Researcher: The target is a PilZ domain-containing protein from Bacillaceae, possibly just one domain of it. Its sequence is: MYYKRNESYRFVFHQPVAGKLTRSETYSKVTTDVEVLDVSNQGAKLFCPNTVNLKKHTNIFLSFRLNTALFQAAGVIVWIKKYPRSCELGVHLNTDEEYKESMTRELKQIAKKATKNK

The binder is a 123-residue nanobody, which starts as: QVQLQESGGGLVQAGDSLRLSCAASGRVTSGSVLGWFRQAPGKEREFVAASGINTSYADSVKGRFTISRNNAKNTVYLQMNSLKPEDTAVYYCVAFVPDDSSGSPNGGLEEYWGQGTQVTVSS

Computed backbone of the complex, before any changes:
């Protein structure tokens, strides 16, 4: 395994992974399309291509796909970096052991494909 | 297309139990995410529980609510025990399913929402 159980390391994707970020909102449209730039056992870095109305400490729900596996977790925005027409978000995710084990399995497959195809 | 059909809401007393159901049709498979959000009057819609390859709960419901799933029927359940007045809300079923129409190898997701079912917990 390329990272420890209590990871400070992140897996950075060569191609960003499509995801859905759901915020606590009063609007009928509560879900925003995002790109997952990196992941760890308890966190993710996200790119939001067309929203600037996100705030630090907002509760969120994230869902995304690695290979054929759909992941989901509740969490909170811990930092925001704003750009003129987009933002990056750091989120802390409340994950269980099944999330962590499945994440490790899927990331190993992604890493194997990159090594084997060189 | 996905259709979500919720049932099981109602009026109960504090301390009671209630079981919500959500039948999903269409492209929902055992690998899809099925879950529940809720919205109280004048409040933001919030996450409650979700089931997929992993299971998640909001902190406010852990130990009281249990999400479960019958994959043969494409139905997700929310068993709500020890209900409190602050659990009063419209409960919405949600599904996230793979979106393979883009042709992308990492594909996106589509989300679908139910109409909601009212749960009222009186003190």
């Amino acid at each position: 395994m390329y990272y420890k159980r209590n990871e400070s390391y992140r897996f950075v994707f060569h191609q960003p992974v499509a995801g859905k970020l759901t915020r606590s909102e009063t609007y009928s449209k509560v879900t925003t399309d995002v790109e997952v730039l990196d992941v760890s056992n308890q966190g993710a870095k996200l790119f939001c291509p067309n929203t600037v109305n996100l705030k630090k400490h907002t509760n969120i729900f994230l869902s995304f796909r690695l290979n054929t596996a759909l992941f989901q977790a509740a969490g909170v925005i811990v930092w925001i970096k704003k750009y003129p027409r987009s933002c990056e978000l750091g989120v802390h995710l409340n994950t269980d052991e099944e999330y962590k084990e499945s994440m490790t399995r899927e990331l190993k497959q992604i890493a194997k494909k990159a090594t084997k195809n060189k | 297309q996905v259709q979500l059909q919720e049932s099981g809401g109602g009026l109960v007393q504090a301390g009671d139990s209630l079981r919500l159901s959500c039948a999903a049709s269409g492209r929902v498979t055992s690998g899809s995410v099925l879950g529940w959000f809720r919205q109280a009057p004048g409040k933001e819609r919030e996450f409650v529980a979700a089931s997929g390859i992993n299971t998640s709960y909001a902190d406010s419901v852990k130990g009281r609510f249990t999400i479960s799933r019958n994959n043969a029927k494409n139905t997700v359940y929310l068993q709500m025990n020890s209900l409190k007045p602050e659990d009063t809300a419209v409960y919405y079923c949600v599904a996230f399913v793979p979106d393979d129409s883009s042709g992308s190898p990492n594909g996106g997701l589509e989300e679908y929402w139910g109409q909601g079912t009212q749960v009222t917990v009186s003190s």

Where does it sit?

Modeller: Across the target strands bearing K20, F61, L70 and Q72, reaching nearby loops and the helix at Y99. Numbering is sequential along each chain, with no antibody scheme. Structures and binding outcomes alike are computed from models, not measured. Each variant is compared with the reference, the best design so far.

Researcher: The nanobody's E111, in CDR3, rests against target T31. What does E111Y do?

Modeller: Computed binding goes down sharply, and the variant has no reliable pose. A bulky ring may fit poorly beside T31, though there are no new contacts to check that against.

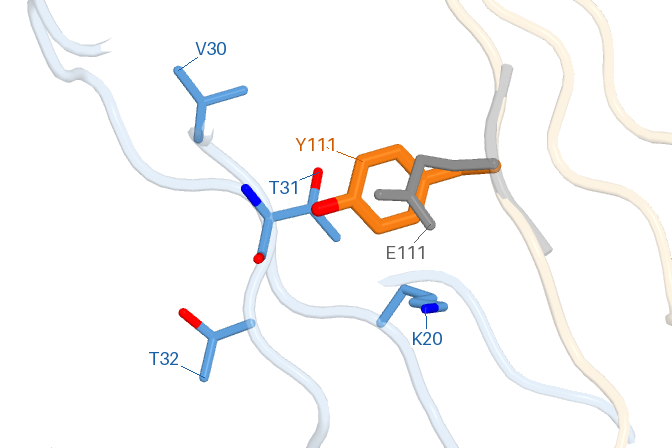
E111Y overlaid on the reference pose near target K20 and T31, with the old side chain gray, the new one orange and target residues blue. Dashes in these pictures mark polar contacts in a single prediction; the discussion ignores those that don't recur across predictions.

Researcher: What about G31A/N54D? G31, in CDR1, grazes target L70. N54, in CDR2, hydrogen-bonds with target Q72 and packs against it, E98 and Y99.

Modeller: Computed binding goes far down, with no dependable placement. Aspartate loses the amide's hydrogen-bond donor and brings negative charge near target D96 and E98. That could be the trouble, but G31A may contribute.

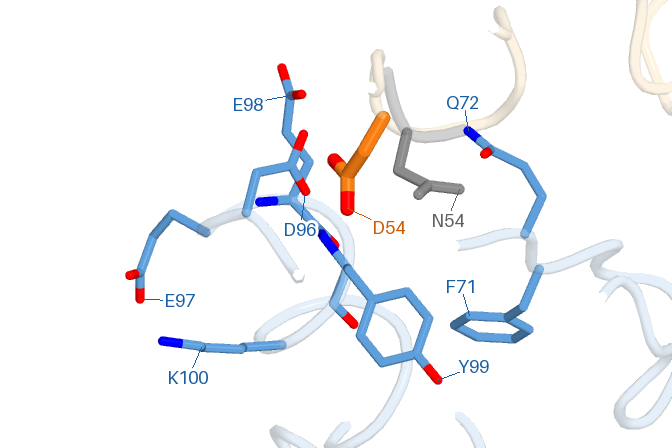
N54D overlaid on the reference pose, with target Q72, D96, E98 and Y99.

Researcher: In S51A/F96L, CDR2's S51 only brushes target Q72, while CDR3's F96 lies against target K20, F61 and S63. How does it fare?

Modeller: Computed binding goes down steeply, and the complex is uncertain. Leucine may fill that spot less well, or the serine hydroxyl may support CDR2. This pair cannot separate the two.

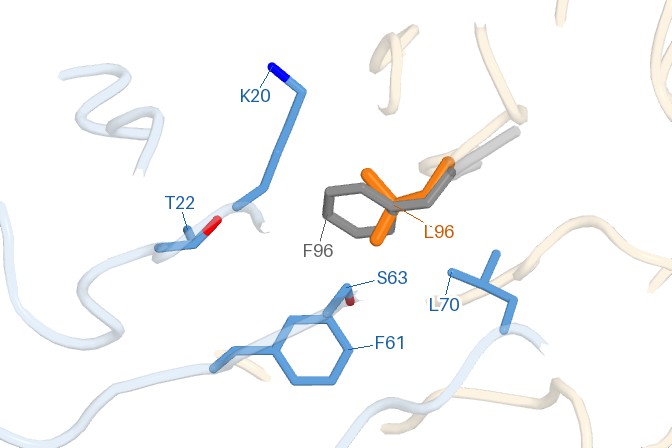
F96L beside target K20, F61, S63 and L70.

Researcher: N106, in CDR3, has only glancing contact with target V17 and R65. What happens with N106Y?

Modeller: Computed binding goes up, and this becomes the reference. The tyrosine packs against target Q15, V17 and I110, probably covering nonpolar surface that asparagine leaves unused. CDR2 adjusts too: I53 reaches target S102, N54 rearranges its bonds to Q72, and T55 loses its backbone bond to target D96.

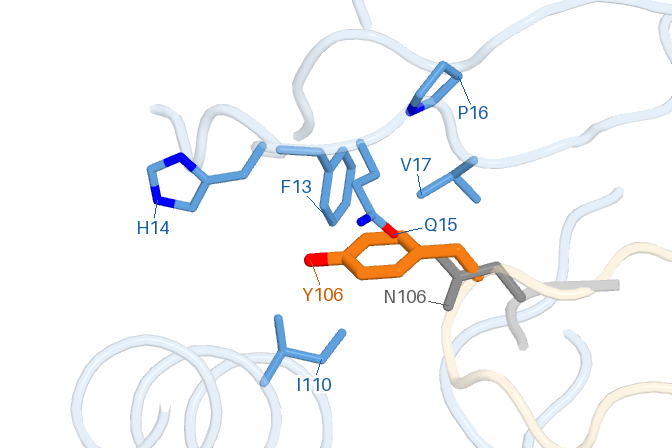
N106Y with target Q15, P16, V17 and I110.

Researcher: With Y106 in place, what of S32N/D100Y? CDR1's S32 skims target L70, and CDR3's D100 has no consistent partner in this reference.

Modeller: There is a large drop in computed binding, and no trustworthy pose. The old contacts don't explain it. D100 pairs with target R65 in the starting design, so its charge may still matter, but that is a guess.

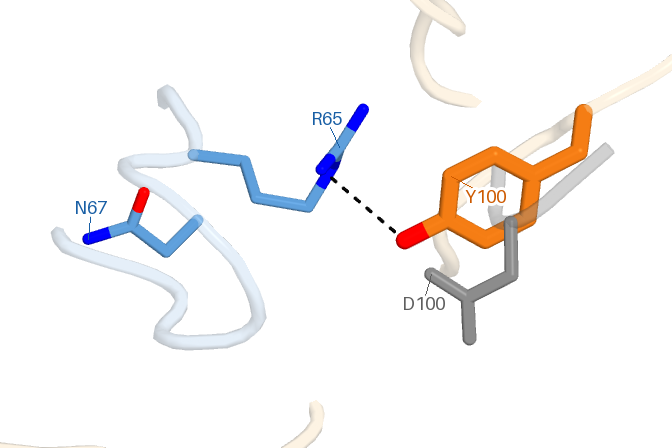
D100Y near target R65 and N67.

Researcher: And N54Y alone? The asparagine now hydrogen-bonds to target Q72 through both backbone and side chain, and packs against target D96 and Y99.

Modeller: Computed binding goes down a long way, leaving the placement unresolved. Here the loss belongs to one mutation. I infer that a compact amide suits this polar spot better than a large ring.

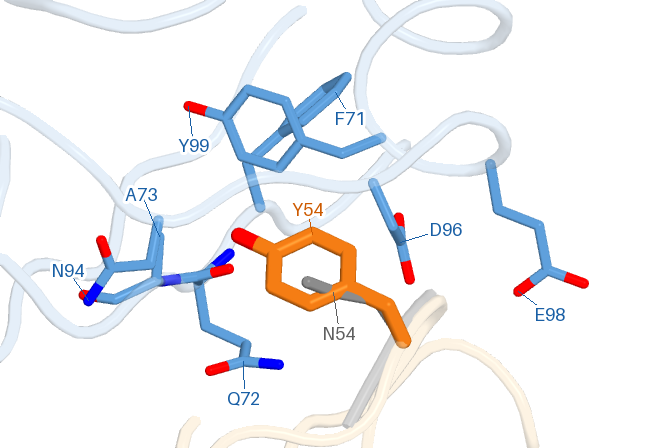
N54Y overlaid on the reference pose, among target Q72, D96, E98 and Y99.

Researcher: N54M/G108I replaces the same asparagine and a CDR3 glycine that lightly touches target A18 and R65. The result?

Modeller: Far down in computed binding, without a credible pose. Methionine cannot reproduce the amide's hydrogen bonds, and isoleucine restricts the backbone where glycine lets it bend. Either could be responsible.

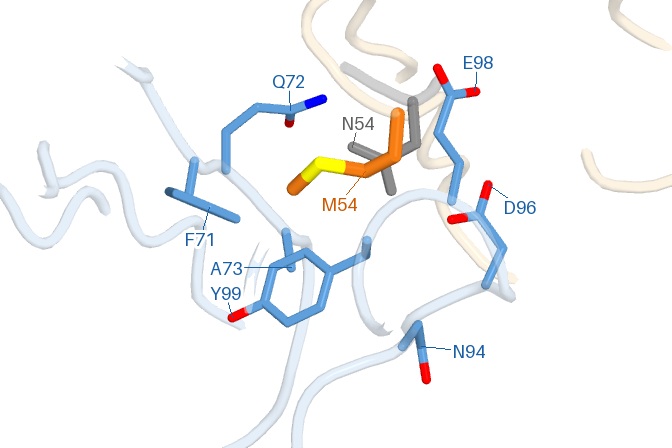
N54M near target Q72, D96 and Y99.

Researcher: How about N54H/P105L? Besides N54 at target Q72, it changes CDR3's P105, which has a backbone-to-backbone hydrogen bond with target N67.

Modeller: Computed binding goes down. Yet histidine hydrogen-bonds to target Q72 and D96 and packs against E98 and Y99, while L105 keeps the N67 bond. The contacts offer no explanation; losing proline's rigidity is one possibility.

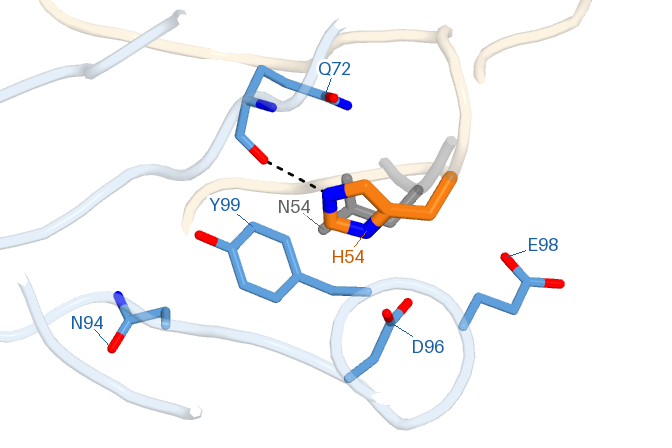
N54H with target Q72, D96, E98 and Y99.

Researcher: In Y106F/E111V, the tyrosine sits on target Q15, V17 and I110, and the glutamate packs against and hydrogen-bonds to target T31. Which way does it go?

Modeller: Computed binding goes up, making this the reference. F106 keeps the same partners, and V111 touches T31 without the hydrogen bond. The nanobody's P105 and L109 gain contact with target P16 and A18, respectively. CDR3 may settle more snugly, though neither mutation can take the credit alone.

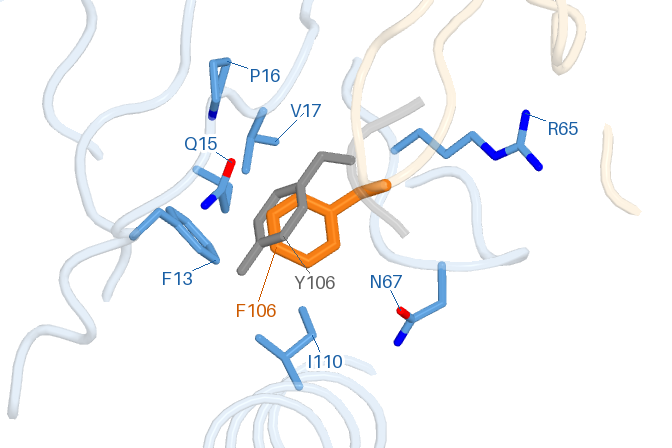
Y106F against target Q15, V17 and I110.

Researcher: What does S56D/S104K do to that design? CDR2's S56 hydrogen-bonds to target Q72, and CDR3's S104 to the backbone of target P16.

Modeller: It sends computed binding far down, and no pose is convincing. Both small hydroxyls give way to charged groups, which plausibly disrupts close polar contacts on two loops at once.

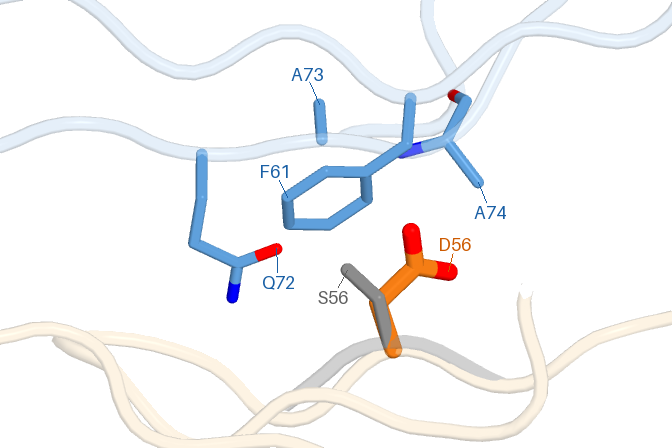
S56D overlaid on the reference pose, beside target F61, Q72 and A74.

Researcher: And N54R/S104K, changing that same serine at target P16 and the asparagine at target Q72?

Modeller: Computed binding goes down heavily. R54 forms a salt bridge with target D96 and a hydrogen bond to the backbone of target N94. K104 lies against target A18 but loses the P16 bond, and the recently gained P105 and L109 contacts disappear. A disturbed CDR3 may outweigh the salt bridge, although S104K is never seen alone.

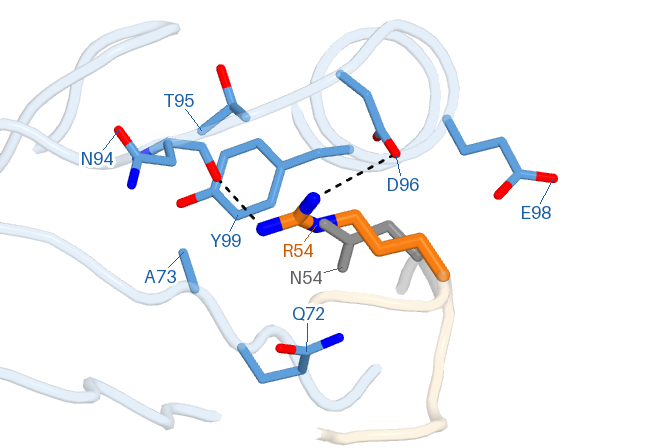
N54R with target Q72, N94, D96 and Y99.

Researcher: S32E/F96I changes the serine at the edge of target L70 and the ring on target K20, F61 and S63. What is predicted?

Modeller: Computed binding stays about level, so the reference stands. E32 still hardly meets L70. I96 keeps F61 and S63 and trades K20 for L70. A ring therefore seems dispensable here, which cautions against blaming the earlier S51A/F96L result simply on its loss.

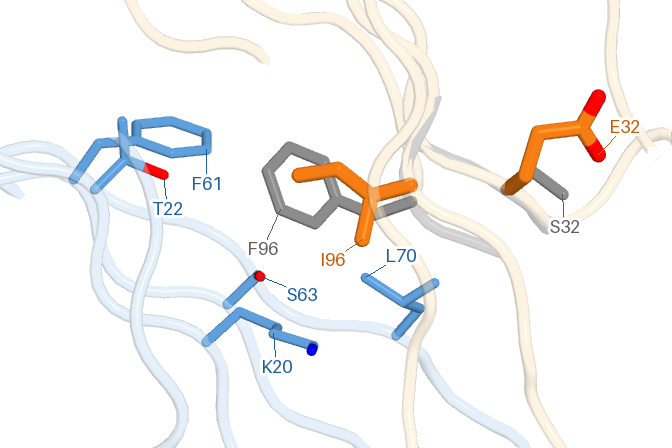
F96I/S32E with target K20, F61, S63 and L70.

Researcher: What about N54L/G107Q? N54 has its bonds to target Q72, and CDR3's G107 is only just in contact with target A18 and R65.

Modeller: Computed binding goes well down, by a large margin, and the docking is uncertain. Leucine is close to asparagine in size but has no side-chain hydrogen bonding, while glutamine may crowd the CDR3 turn. Their effects cannot be separated.

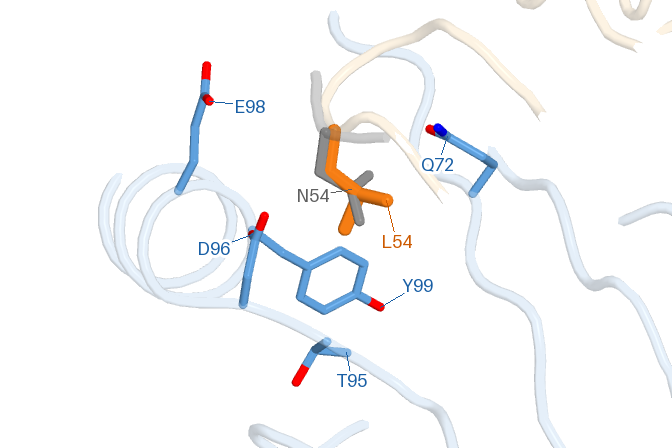
N54L near target Q72, D96 and Y99.

Researcher: In this reference, D100 has a salt bridge with target R65, and F106 covers target Q15, V17 and I110. How does D100E/F106W compare?

Modeller: Computed binding goes down. Tryptophan keeps those partners, reaches target F13 and hydrogen-bonds to Q15, but E100 has no lasting contact. The lost salt bridge may cost more than the larger ring offers, or the ring itself may displace the loop.

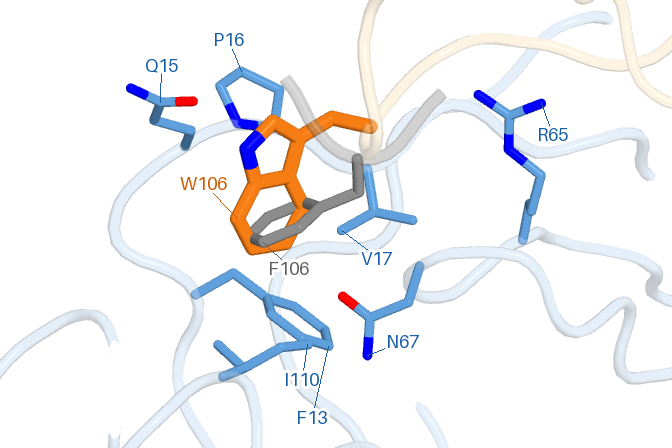
F106W with target F13, Q15, V17 and I110.

Researcher: CDR3's L109 nestles among target A18, G19, K20, S63 and L70. What follows from L109F?

Modeller: Computed binding goes down markedly. The ring gains target F64 but loses A18. Farther off, N54 swaps its side-chain bond to Q72 for one to that residue's backbone, and framework R45 leaves target V30 for S24. The space probably fits leucine closely, so a ring shifts the whole nanobody.

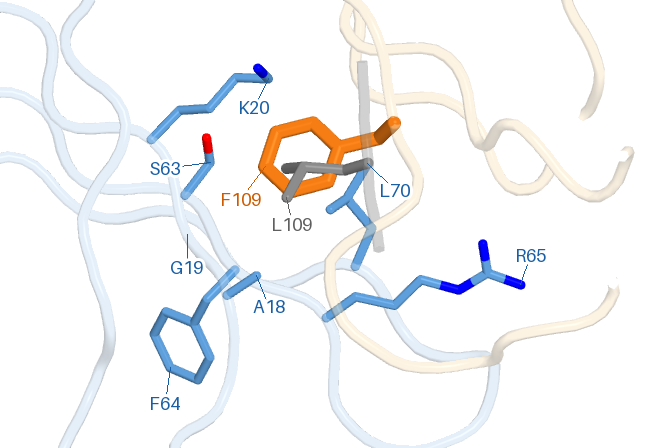
L109F among target A18, G19, K20, S63, F64 and L70.

Researcher: And F106Y/V111D, with the phenylalanine on target Q15, V17 and I110 and the valine against target T31?

Modeller: Computed binding goes up, and this is the new reference. Y106 keeps the ring's packing and makes a backbone-to-backbone hydrogen bond with target N67. D111 packs against T31, hydrogen-bonds to it and forms a salt bridge with target K20. A short acid serving both partners is an appealing explanation, though the two mutations arrive together.

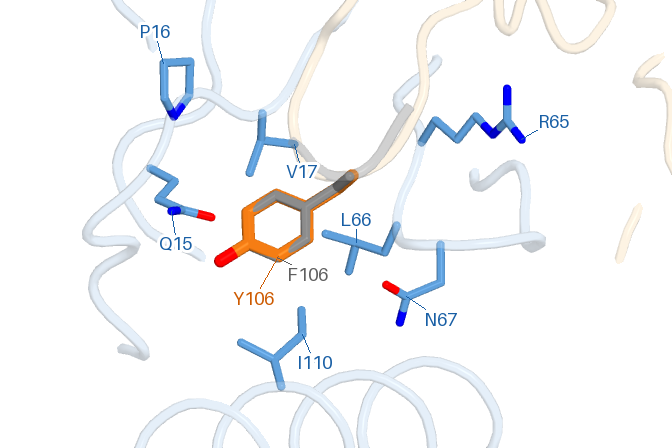
F106Y with target Q15, V17, N67 and I110.

Researcher: Which design is best overall?

Modeller: That one, with far better computed binding than the start and a confident predicted interface. Its net change is just N106Y/E111D, giving: QVQLQESGGGLVQAGDSLRLSCAASGRVTSGSVLGWFRQAPGKEREFVAASGINTSYADSVKGRFTISRNNAKNTVYLQMNSLKPEDTAVYYCVAFVPDDSSGSPYGGLEDYWGQGTQVTVSS

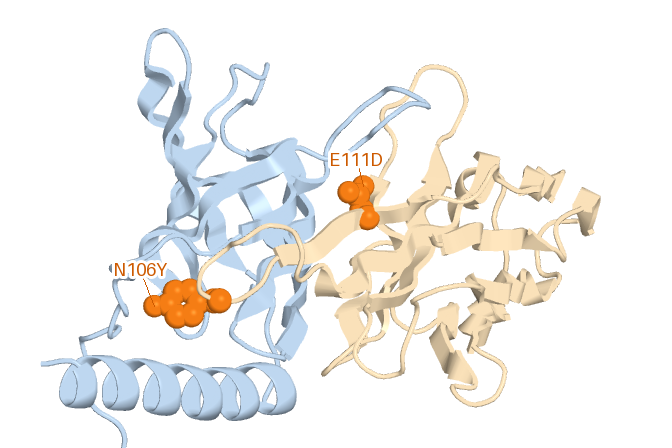
The final complex, with the target pale blue, the nanobody pale orange and the side chains that differ from the start as orange spheres.

Researcher: So what does this target want from a binder?

Modeller: The predictions favor a nonpolar core with short polar side chains around it. The nanobody's F37, F47 and F96 cover target F61, while V33 and P98 meet target L70. Isoleucine appears tolerated at 96, at least alongside E32. Leucine suits 109, between target A18, K20 and S63. Position 106 favors tyrosine or phenylalanine over target V17 and I110, the only gain traced to a single position.

Among polar contacts, the models favor N54 and S56 at target Q72, D100 at target R65, and a compact residue at 111, with aspartate in the best design joining E110 at target K20.

They argue against tyrosine at 54 or 111 and phenylalanine at 109. Every variant replacing N54 loses computed binding, as do those changing S104, P105, G107 or G108, although those CDR3 mutations always come paired with another. Extra bulk or a new salt bridge is no guarantee of a predicted gain when the surrounding fit suffers.